Engineer: The target is a DUF1819 domain-containing protein from Bacteroidales, with this sequence: MSINDNKVKYDSGINVLGSIPDYVAMLEFICEYTGKNSESEQAFSFRTHKTFNRFLAAIKTSILQFANDDQKSMFLFAINSGDFSVREKLLVLFWQLVYGNTLFAKVTKEVFMKAVYQGRTSLSVIDVLSLLHHIKETEEGELNWSEETLKITASKYLTMLKKMNLAEGKTVKEICHPIITGQLFVYFIRWMVVTCPENRTLENPFVIFGFMDKRSIIERLKKVEYLTLWQINQMGEDVTIDLIDHE

The starting minibinder is: DEFDFSLFDVDYIESNYSGEEQDEEIRRNIVILKFGLQILVYEGEDKEAERAAEVIEKLENML

Computed backbone of the complex, before any changes:
Amino acid sequence: MSINDNKVKYDSGINVLGSIPDYVAMLEFICEYTGKNSESEQAFSFRTHKTFNRFLAAIKTSILQFANDDQKSMFLFAINSGDFSVREKLLVLFWQLVYGNTLFAKVTKEVFMKAVYQGRTSLSVIDVLSLLHHIKETEEGELNWSEETLKITASKYLTMLKKMNLAEGKTVKEICHPIITGQLFVYFIRWMVVTCPENRTLENPFVIFGFMDKRSIIERLKKVEYLTLWQINQMGEDVTIDLIDHE
Amino acid sequence: DEFDFSLFDVDYIESNYSGEEQDEEIRRNIVILKFGLQILVYEGEDKEAERAAEVIEKLENML
Repeated sequence: MSINDNKVKYDSGINVLGSIPDYVAMLEFICEYTGKNSESEQAFSFRTHKTFNRFLAAIKTSILQFANDDQKSMFLFAINSGDFSVREKLLVLFWQLVYGNTLFAKVTKEVFMKAVYQGRTSLSVIDVLSLLHHIKETEEGELNWSEETLKITASKYLTMLKKMNLAEGKTVKEICHPIITGQLFVYFIRWMVVTCPENRTLENPFVIFGFMDKRSIIERLKKVEYLTLWQINQMGEDVTIDLIDHE
Repeated sequence: DEFDFSLFDVDYIESNYSGEEQDEEIRRNIVILKFGLQILVYEGEDKEAERAAEVIEKLENML
């Protein structure tokens, strides 16, 4: 299933974004680039510095790609918020990357989240590279990259996880489990519904990126502190989430 | 969609803003320039990195 049908299926975003040294600085840049003074977006539209424009293009094509105005508003609000910690903002970025970059989404789903739900403690370049080879072999023409490029991409993917506090270490990456705070849980539930509004159930294709199994999500959705935020309707095994719009 | 460090005009900011508005514009430019600087250093663009660092220093001294 394609998460973002409007893009070239696989681009080099992982390679470029994995080279950015400081993701906190990148989030701060995004805040200023998209700013509350959106008119200033054009204040930085000058002659190109090739190196910077390559990174800016990757940010625009992989992170600043929104399904709709609601997704955009949620993301920009969260990364600008003083109430979200740096760790929370990096997880918000992680979810936006899952939407905005097709290769990132596929590797995250088939390698990283699979490992998390299987209880694995570590990942290596070989885990990612094996998936990239599989894609190249089974999706003719879609990932027609050199072996060197695939190896670099696999390494940069793991580096991105590290920079978002989802992994640590050098050669072998130890998986880090994020704390899904109450406000991150609210953000995630709203984000998955806003991102895929035709599927307001736990069959939503984005539910797997929440770091919680289905039973845990259902139990948490029903907690008293969330009753003003959504209505939960259960019909047998199916749970439907209807967001409540408050003034 | 272009970004050029030579167009960060310290004199323009100093002349056209005052008080809190000037400080906010300075801080905004510093954030953008620092992000650009780390990219330039990572890529080995030493001359451009020095130029960005010089502009950052001037802006910081205005706060």

Analyst: Every structure and every effect on binding here is computed, judged from predicted complexes rather than measured.

Engineer: What does glutamine in place of the binder's Glu2 do?

Analyst: Glu2 is a loop residue with no assignable contacts, because the starting design cannot be placed reliably on the target. The predicted effect is neutral, so the start remains the running best. Gln2 finds no lasting partner, which suggests this charge matters little.

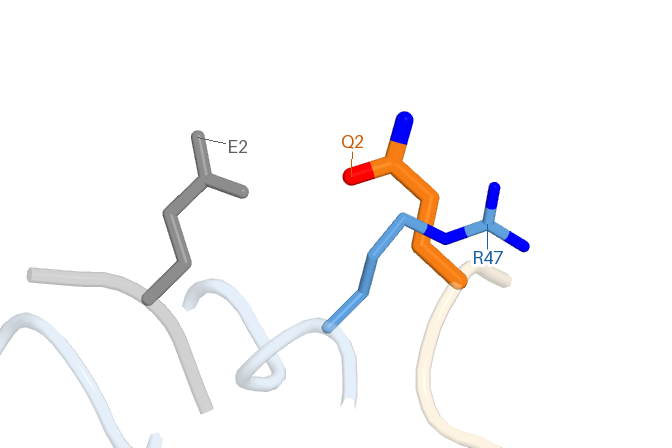
Glutamine in place of Glu2 near target Arg47, with the old binder overlaid on the new pose, the old side chain gray, the new one orange and target residues blue. Throughout, dashed lines are the polar contacts of just the one model drawn; the text counts only contacts that most of the models share.

Engineer: And glutamate in place of Tyr42?

Analyst: Tyr42 sits in the binder's second helix, likewise without known contacts. The modelled interface improves greatly, and this becomes the running best. The binder now has a defined position, with Glu42 against target Pro21. That contact hardly explains so large a gain, though the bulky tyrosine may have prevented a close fit.

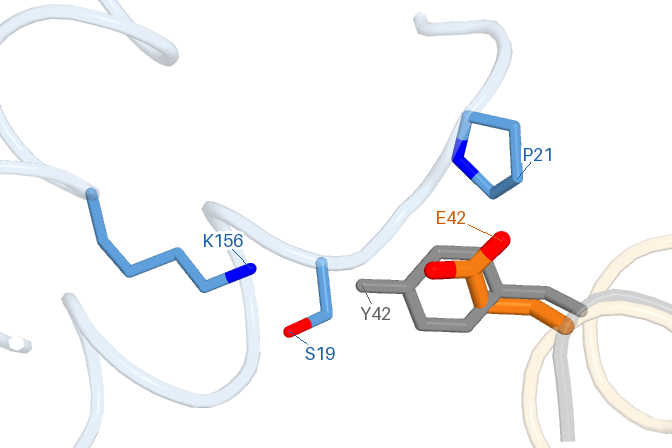
Glutamate in place of Tyr42, with target Ser19, Pro21 and Lys156.

Engineer: What about glutamine in place of Glu25, together with valine in place of Phe35?

Analyst: Both are in the second helix. Glu25 has no regular partner, while Phe35 nestles among target Ile20, Ala25, Met26, Phe29, Phe52 and Ile59. The pair is expected to hurt badly and is dropped. No dependable placement survives. Valine probably leaves that hydrophobic pocket underfilled, but this step cannot separate the edits.

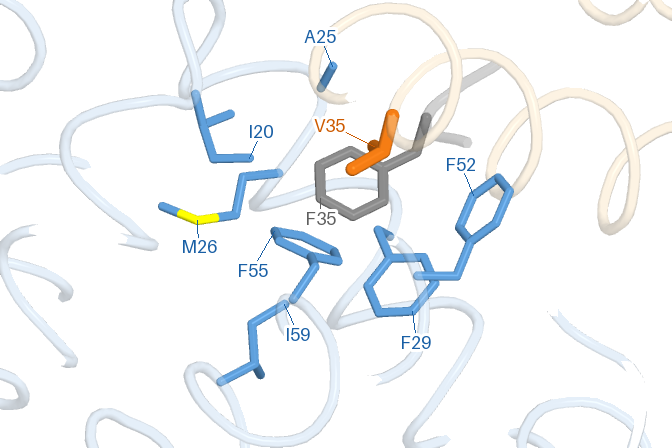
Valine in place of Phe35, with target Ile20, Ala25, Met26, Phe29, Phe52, Phe55 and Ile59.

Engineer: How does the binder fare with threonine in place of Asp1 and methionine in place of Arg28?

Analyst: Asp1, at the start of the chain, only brushes target Thr48 and His49. Arg28, in the second helix, lies against target Phe44 and Glu32, forming a salt bridge with the latter. The predicted effect is strongly negative, so neither edit stays. The binder's position becomes uncertain. Methionine cannot keep the salt bridge, a plausible cause, although the threonine may contribute.

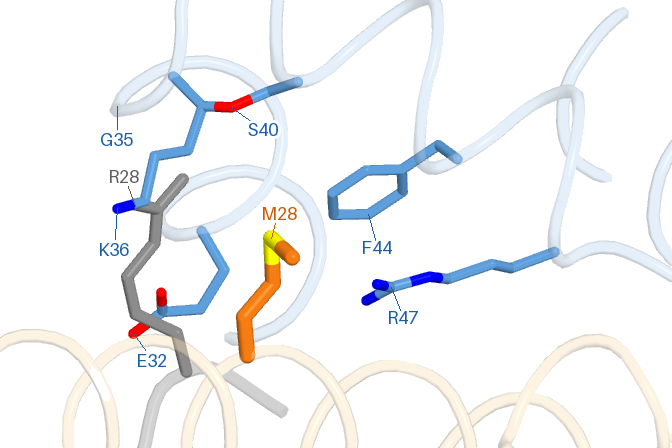
Methionine in place of Arg28, with target Glu32, Gly35, Lys36, Ser40, Phe44 and Arg47.

Engineer: What happens with tyrosine in place of Ile32?

Analyst: The binder's Ile32, also in the second helix, rests on target Phe29, Glu32, Phe44 and Phe46. The modelled interface deteriorates, and isoleucine stays. Tyrosine adds a hydrogen bond to the backbone of target Glu32 but loses Phe46, and binder Glu45 loses its hydrogen bond to target Thr51. The rigid ring may fit this aromatic patch less well than an aliphatic chain.

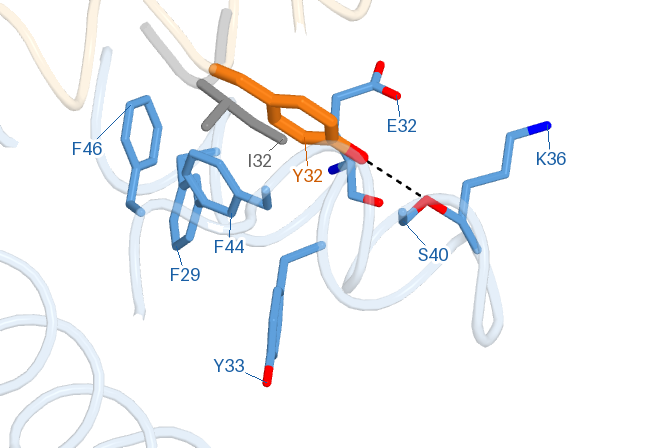
Tyrosine in place of Ile32, with target Phe29, Glu32, Tyr33, Lys36, Ser40, Phe44 and Phe46.

Engineer: Suppose the binder has aspartate in place of Tyr17, leucine in place of Asn29 and tyrosine in place of Phe35?

Analyst: Tyr17, in a loop, makes no consistent contact. Asn29, in the second helix, touches target Phe44, and Phe35 fills the hydrophobic pocket. Together the edits are predicted to diminish binding sharply and are discarded. The model no longer settles on an arrangement. Burying a hydroxyl at position 35 could be costly, but any of the three might be responsible.

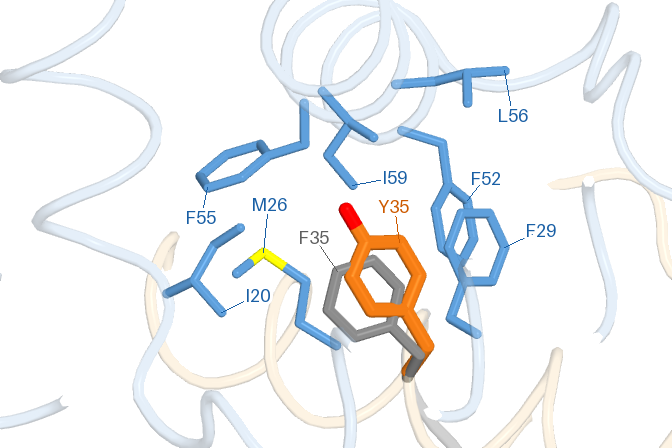
Tyrosine in place of Phe35, with target Ile20, Met26, Phe29, Phe52, Phe55, Leu56 and Ile59.

Engineer: What comes of methionine in place of Ile32 and threonine in place of Glu48?

Analyst: Ile32 covers the aromatic patch, and Glu48, in the binder's third helix, leans on target His49. This combination is expected to help and becomes the running best. Met32 keeps target Phe29, Glu32 and Phe46 while trading Phe44 for Tyr33, and Thr48 hydrogen-bonds to His49. Binder Glu45 settles against target Thr51, though binder Gln38 leaves target Pro21 and Asp22. Either methionine's flexibility or the new hydrogen bond could underlie the gain.

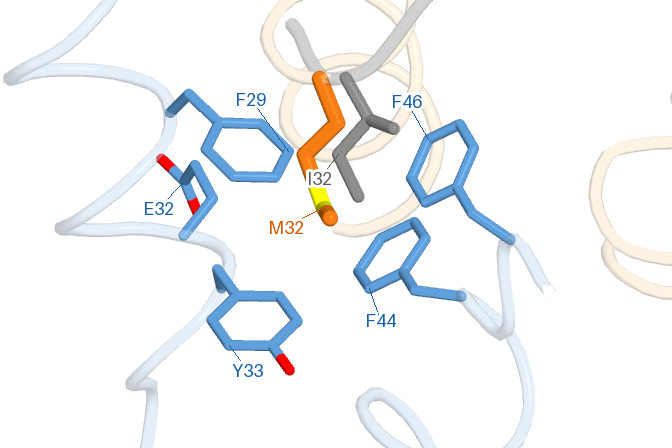
Methionine in place of Ile32, with target Phe29, Glu32, Tyr33, Phe44 and Phe46.

Engineer: And lysine in place of Val31?

Analyst: Val31, in the second helix, sits against target Glu28 and Glu32. The predicted effect is negative, so valine is retained. Lysine forms a salt bridge with target Glu32 but gives up Glu28. An exposed ion pair competes with water and may be worth less than valine's compact packing.

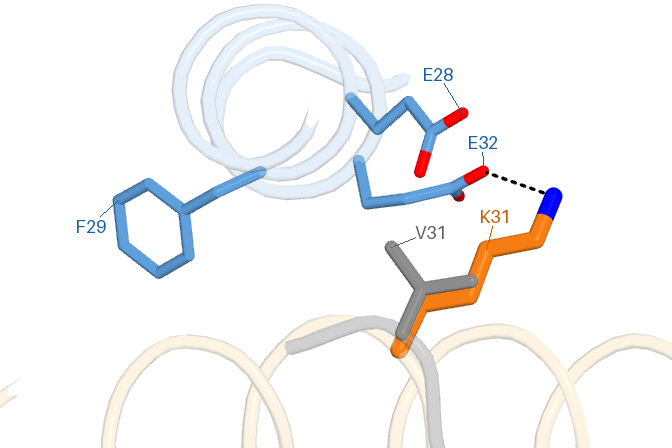
Lysine in place of Val31, with target Glu28, Phe29 and Glu32.

Engineer: What does glycine in place of Leu7 do?

Analyst: Leu7 is in the binder's opening loop and has no persistent contact at this stage. The modelled interface is essentially unchanged, and leucine stays. Glycine merely grazes target Arg47, so little seems to be gained or lost.

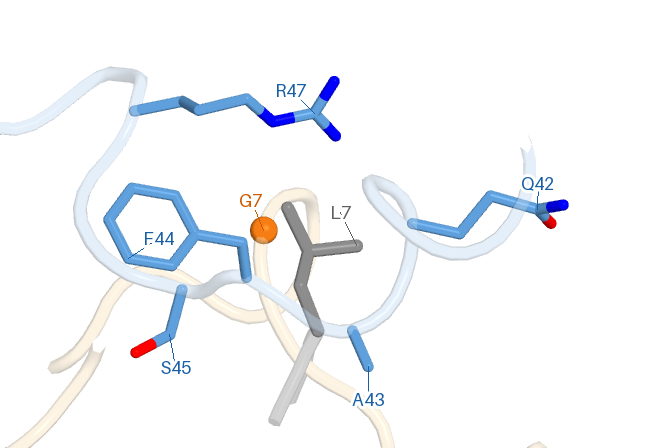
Glycine in place of Leu7, with target Gln42, Ala43, Phe44, Ser45 and Arg47.

Engineer: How about asparagine in place of Met32?

Analyst: Met32 lies across target Phe29, Glu32, Tyr33 and Phe46. The edit is expected to hurt severely and is not kept. Asparagine retains only Phe29 and hydrogen-bonds to the backbone of target Ala43. Binder Gln38 regains its contacts, but binder Phe35 loses target Ala25, and the packing on target Thr51 and hydrogen bond to His49 disappear. A short polar side chain probably leaves the aromatic patch poorly covered.

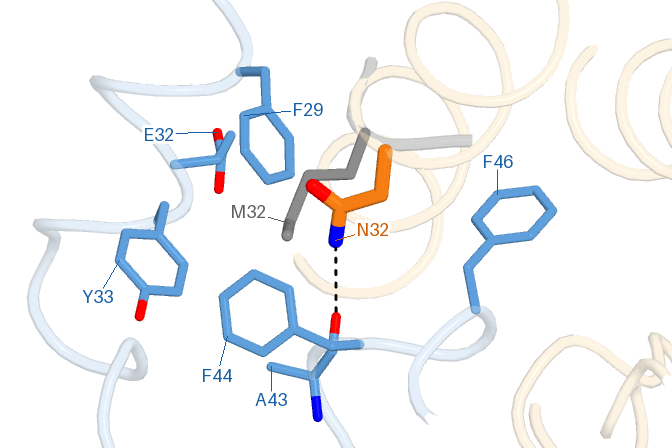
Asparagine in place of Met32, with target Phe29, Glu32, Tyr33, Ala43, Phe44 and Phe46.

Engineer: What follows from valine in place of Ile26, isoleucine in place of Met32 and valine in place of Gly36?

Analyst: All lie in the second helix. Ile26 has no stable partner, Met32 occupies the aromatic patch, and Gly36 scarcely reaches target Phe52. The set is predicted to boost binding and becomes the running best. Val26 stays uninvolved, Ile32 touches target Phe29, Glu32 and Phe46, and Val36 presses on Phe52. Binder Asp1 gains target His49 and Lys50, with a hydrogen bond to the Lys50 backbone, while binder Thr48 loses its hold on His49. Filling the space beside Phe52 is a plausible benefit, but no edit is isolated.

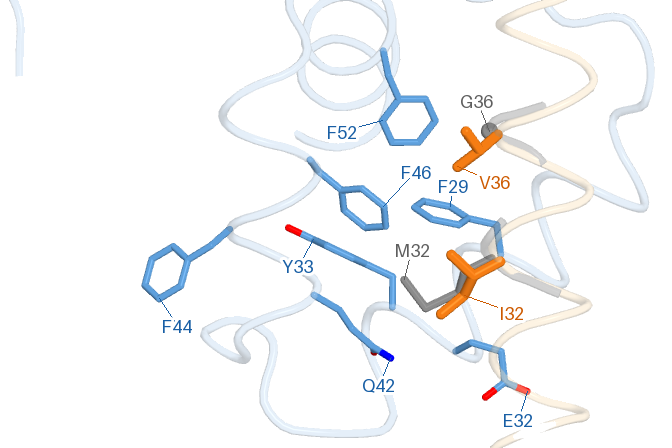
Isoleucine in place of Met32 and valine in place of Gly36, with target Phe29, Glu32, Tyr33, Gln42, Phe44, Phe46 and Phe52.

Engineer: And leucine in place of Phe8?

Analyst: Phe8, in the opening loop, rests on target Gln42, Ser45 and Phe46. The modelled interface deteriorates, so phenylalanine remains. Leucine keeps no lasting contact, and binder Asp1 lets go of target His49 and Lys50. The ring probably helps hold this whole loop against the target.

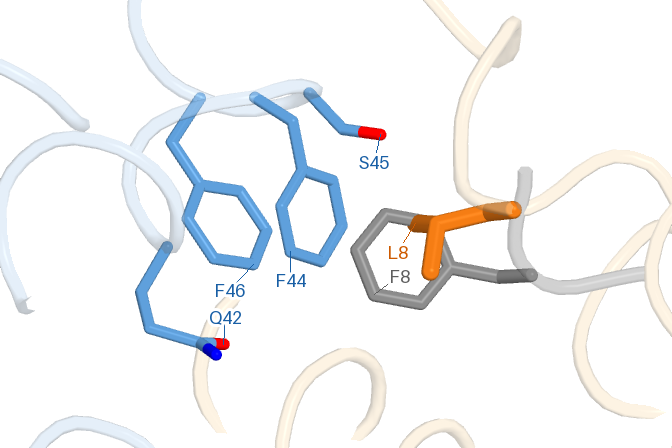
Leucine in place of Phe8, with target Gln42, Phe44, Ser45 and Phe46.

Engineer: What about glutamate in place of Thr48?

Analyst: Thr48 now only skims target His49. The predicted effect is positive, making this the running best. Glu48 hydrogen-bonds to His49, perhaps thanks to its longer reach. Elsewhere, binder Leu7 makes a backbone hydrogen bond to target Gln42, and binder Glu25 forms a salt bridge with target Lys36. Against that, binder Arg28 comes near the like-charged Lys36, binder Glu2 loses a backbone hydrogen bond to target Thr48, and binder Ile39 leaves target Ile20.

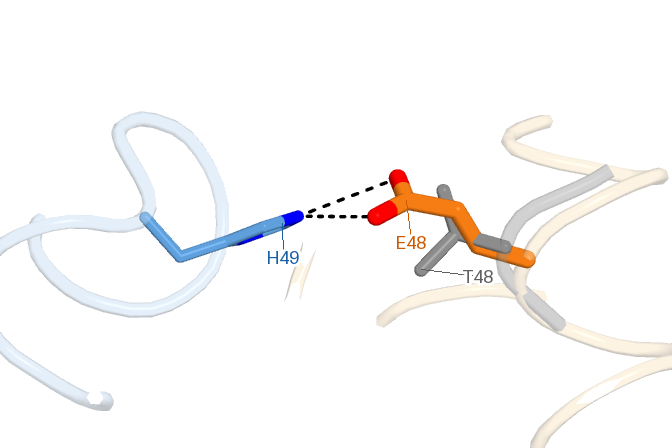
Glutamate in place of Thr48, with target His49.

Engineer: How does it go with leucine in place of Phe8, methionine in place of Val36 and leucine in place of Gln38?

Analyst: Phe8 touches target Gln42 and Phe46, and Val36 meets Phe52. Gln38, in the second helix, lies on target Pro21 and Asp22 and hydrogen-bonds to the Asp22 backbone. The predicted effect is heavily negative, and all three are dropped. The binder shifts. Leu8 keeps only Phe46, Met36 spreads over target Phe44, Phe46 and Phe52, and Leu38 packs without the hydrogen bond. Binder Arg28 and Ile39 gain contacts, but Asp1 detaches. Leu8 was unfavorable alone, so it probably shares the blame.

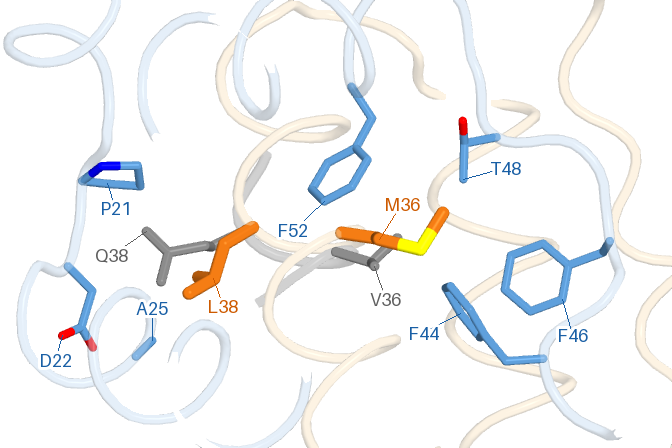
Leucine in place of Gln38 and methionine in place of Val36, with target Pro21, Asp22, Ala25, Phe44, Phe46, Thr48 and Phe52.

Engineer: What does glycine in place of Tyr17 do?

Analyst: Tyr17 makes only glancing contact with target Lys36. The edit is predicted to diminish binding greatly, so tyrosine stays. Glycine has no regular partner, and binder Leu7 loses target Glu41 and Gln42, although binder Ile32 and Ile39 pick up target Phe44 and Ile20. Tyrosine's own contact cannot explain this; it may support the binder's fold and position the opening loop.

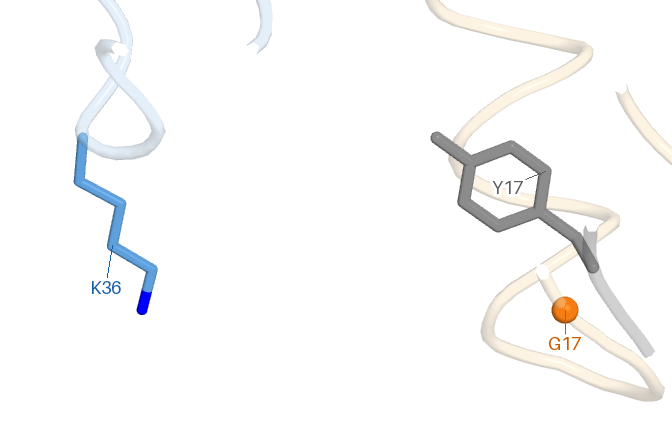
Glycine in place of Tyr17, with target Lys36.

Engineer: And valine in place of Phe35, by itself?

Analyst: Phe35 still sits among target Ile20, Ala25, Met26, Phe29, Phe52 and Ile59. The modelled interface deteriorates drastically, and the edit is rejected. The binder can no longer be placed reliably. With this edit isolated, the likely reading is that valine is too small for a pocket that anchors the complex.

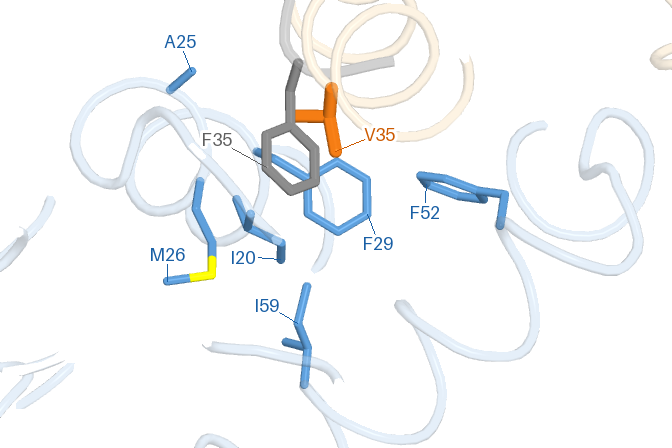
Valine in place of Phe35, with target Ile20, Ala25, Met26, Phe29, Phe52 and Ile59.

Engineer: Which design is best overall?

Analyst: The one from the step that restores Glu48. It has glutamate in place of Tyr42, valine in place of Ile26 and valine in place of Gly36. Its predicted interface is well defined and far better than the start's.

Its sequence is: DEFDFSLFDVDYIESNYSGEEQDEEVRRNIVILKFVLQILVEEGEDKEAERAAEVIEKLENML

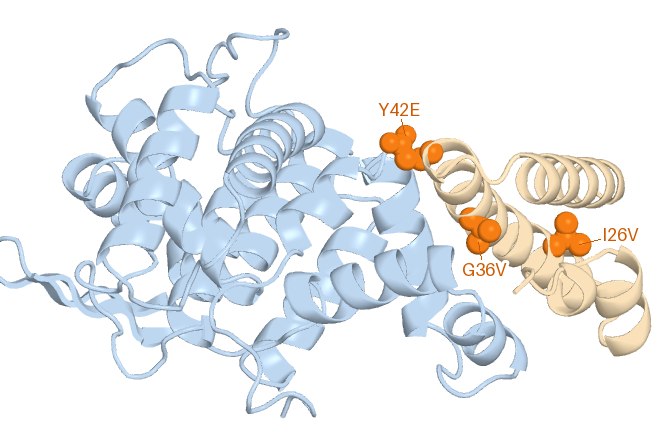
The final complex, with the target pale blue, the binder pale orange and side chains that differ from the start as orange spheres.

Engineer: What does this target want from a binder?

Analyst: The predictions favor a helix with a hydrophobic center: phenylalanine at 35 in the pocket, isoleucine or methionine at 32 on target Phe29 and Phe46, and valine at 31. Binder Val36 and Ile39 add packing on target Phe52. In the opening loop, they favor phenylalanine at 8, with Tyr17 possibly supporting it indirectly.

Around that center, they favor glutamate at 42 beside target Pro21 and at 48 beside target His49. Binder Arg28, Glu25 and Glu43 form salt bridges with target Glu32, Lys36 and Arg54 respectively, and binder Gln38 bonds to the target's Asp22 backbone, though none of these is tested alone.

The predictions argue against shrinking binder Phe35 or Phe8, and against tyrosine at 42, tyrosine or asparagine at 32, lysine at 31 and glycine at 17. Here, a new hydrogen bond or salt bridge is not expected to make up for lost hydrophobic packing.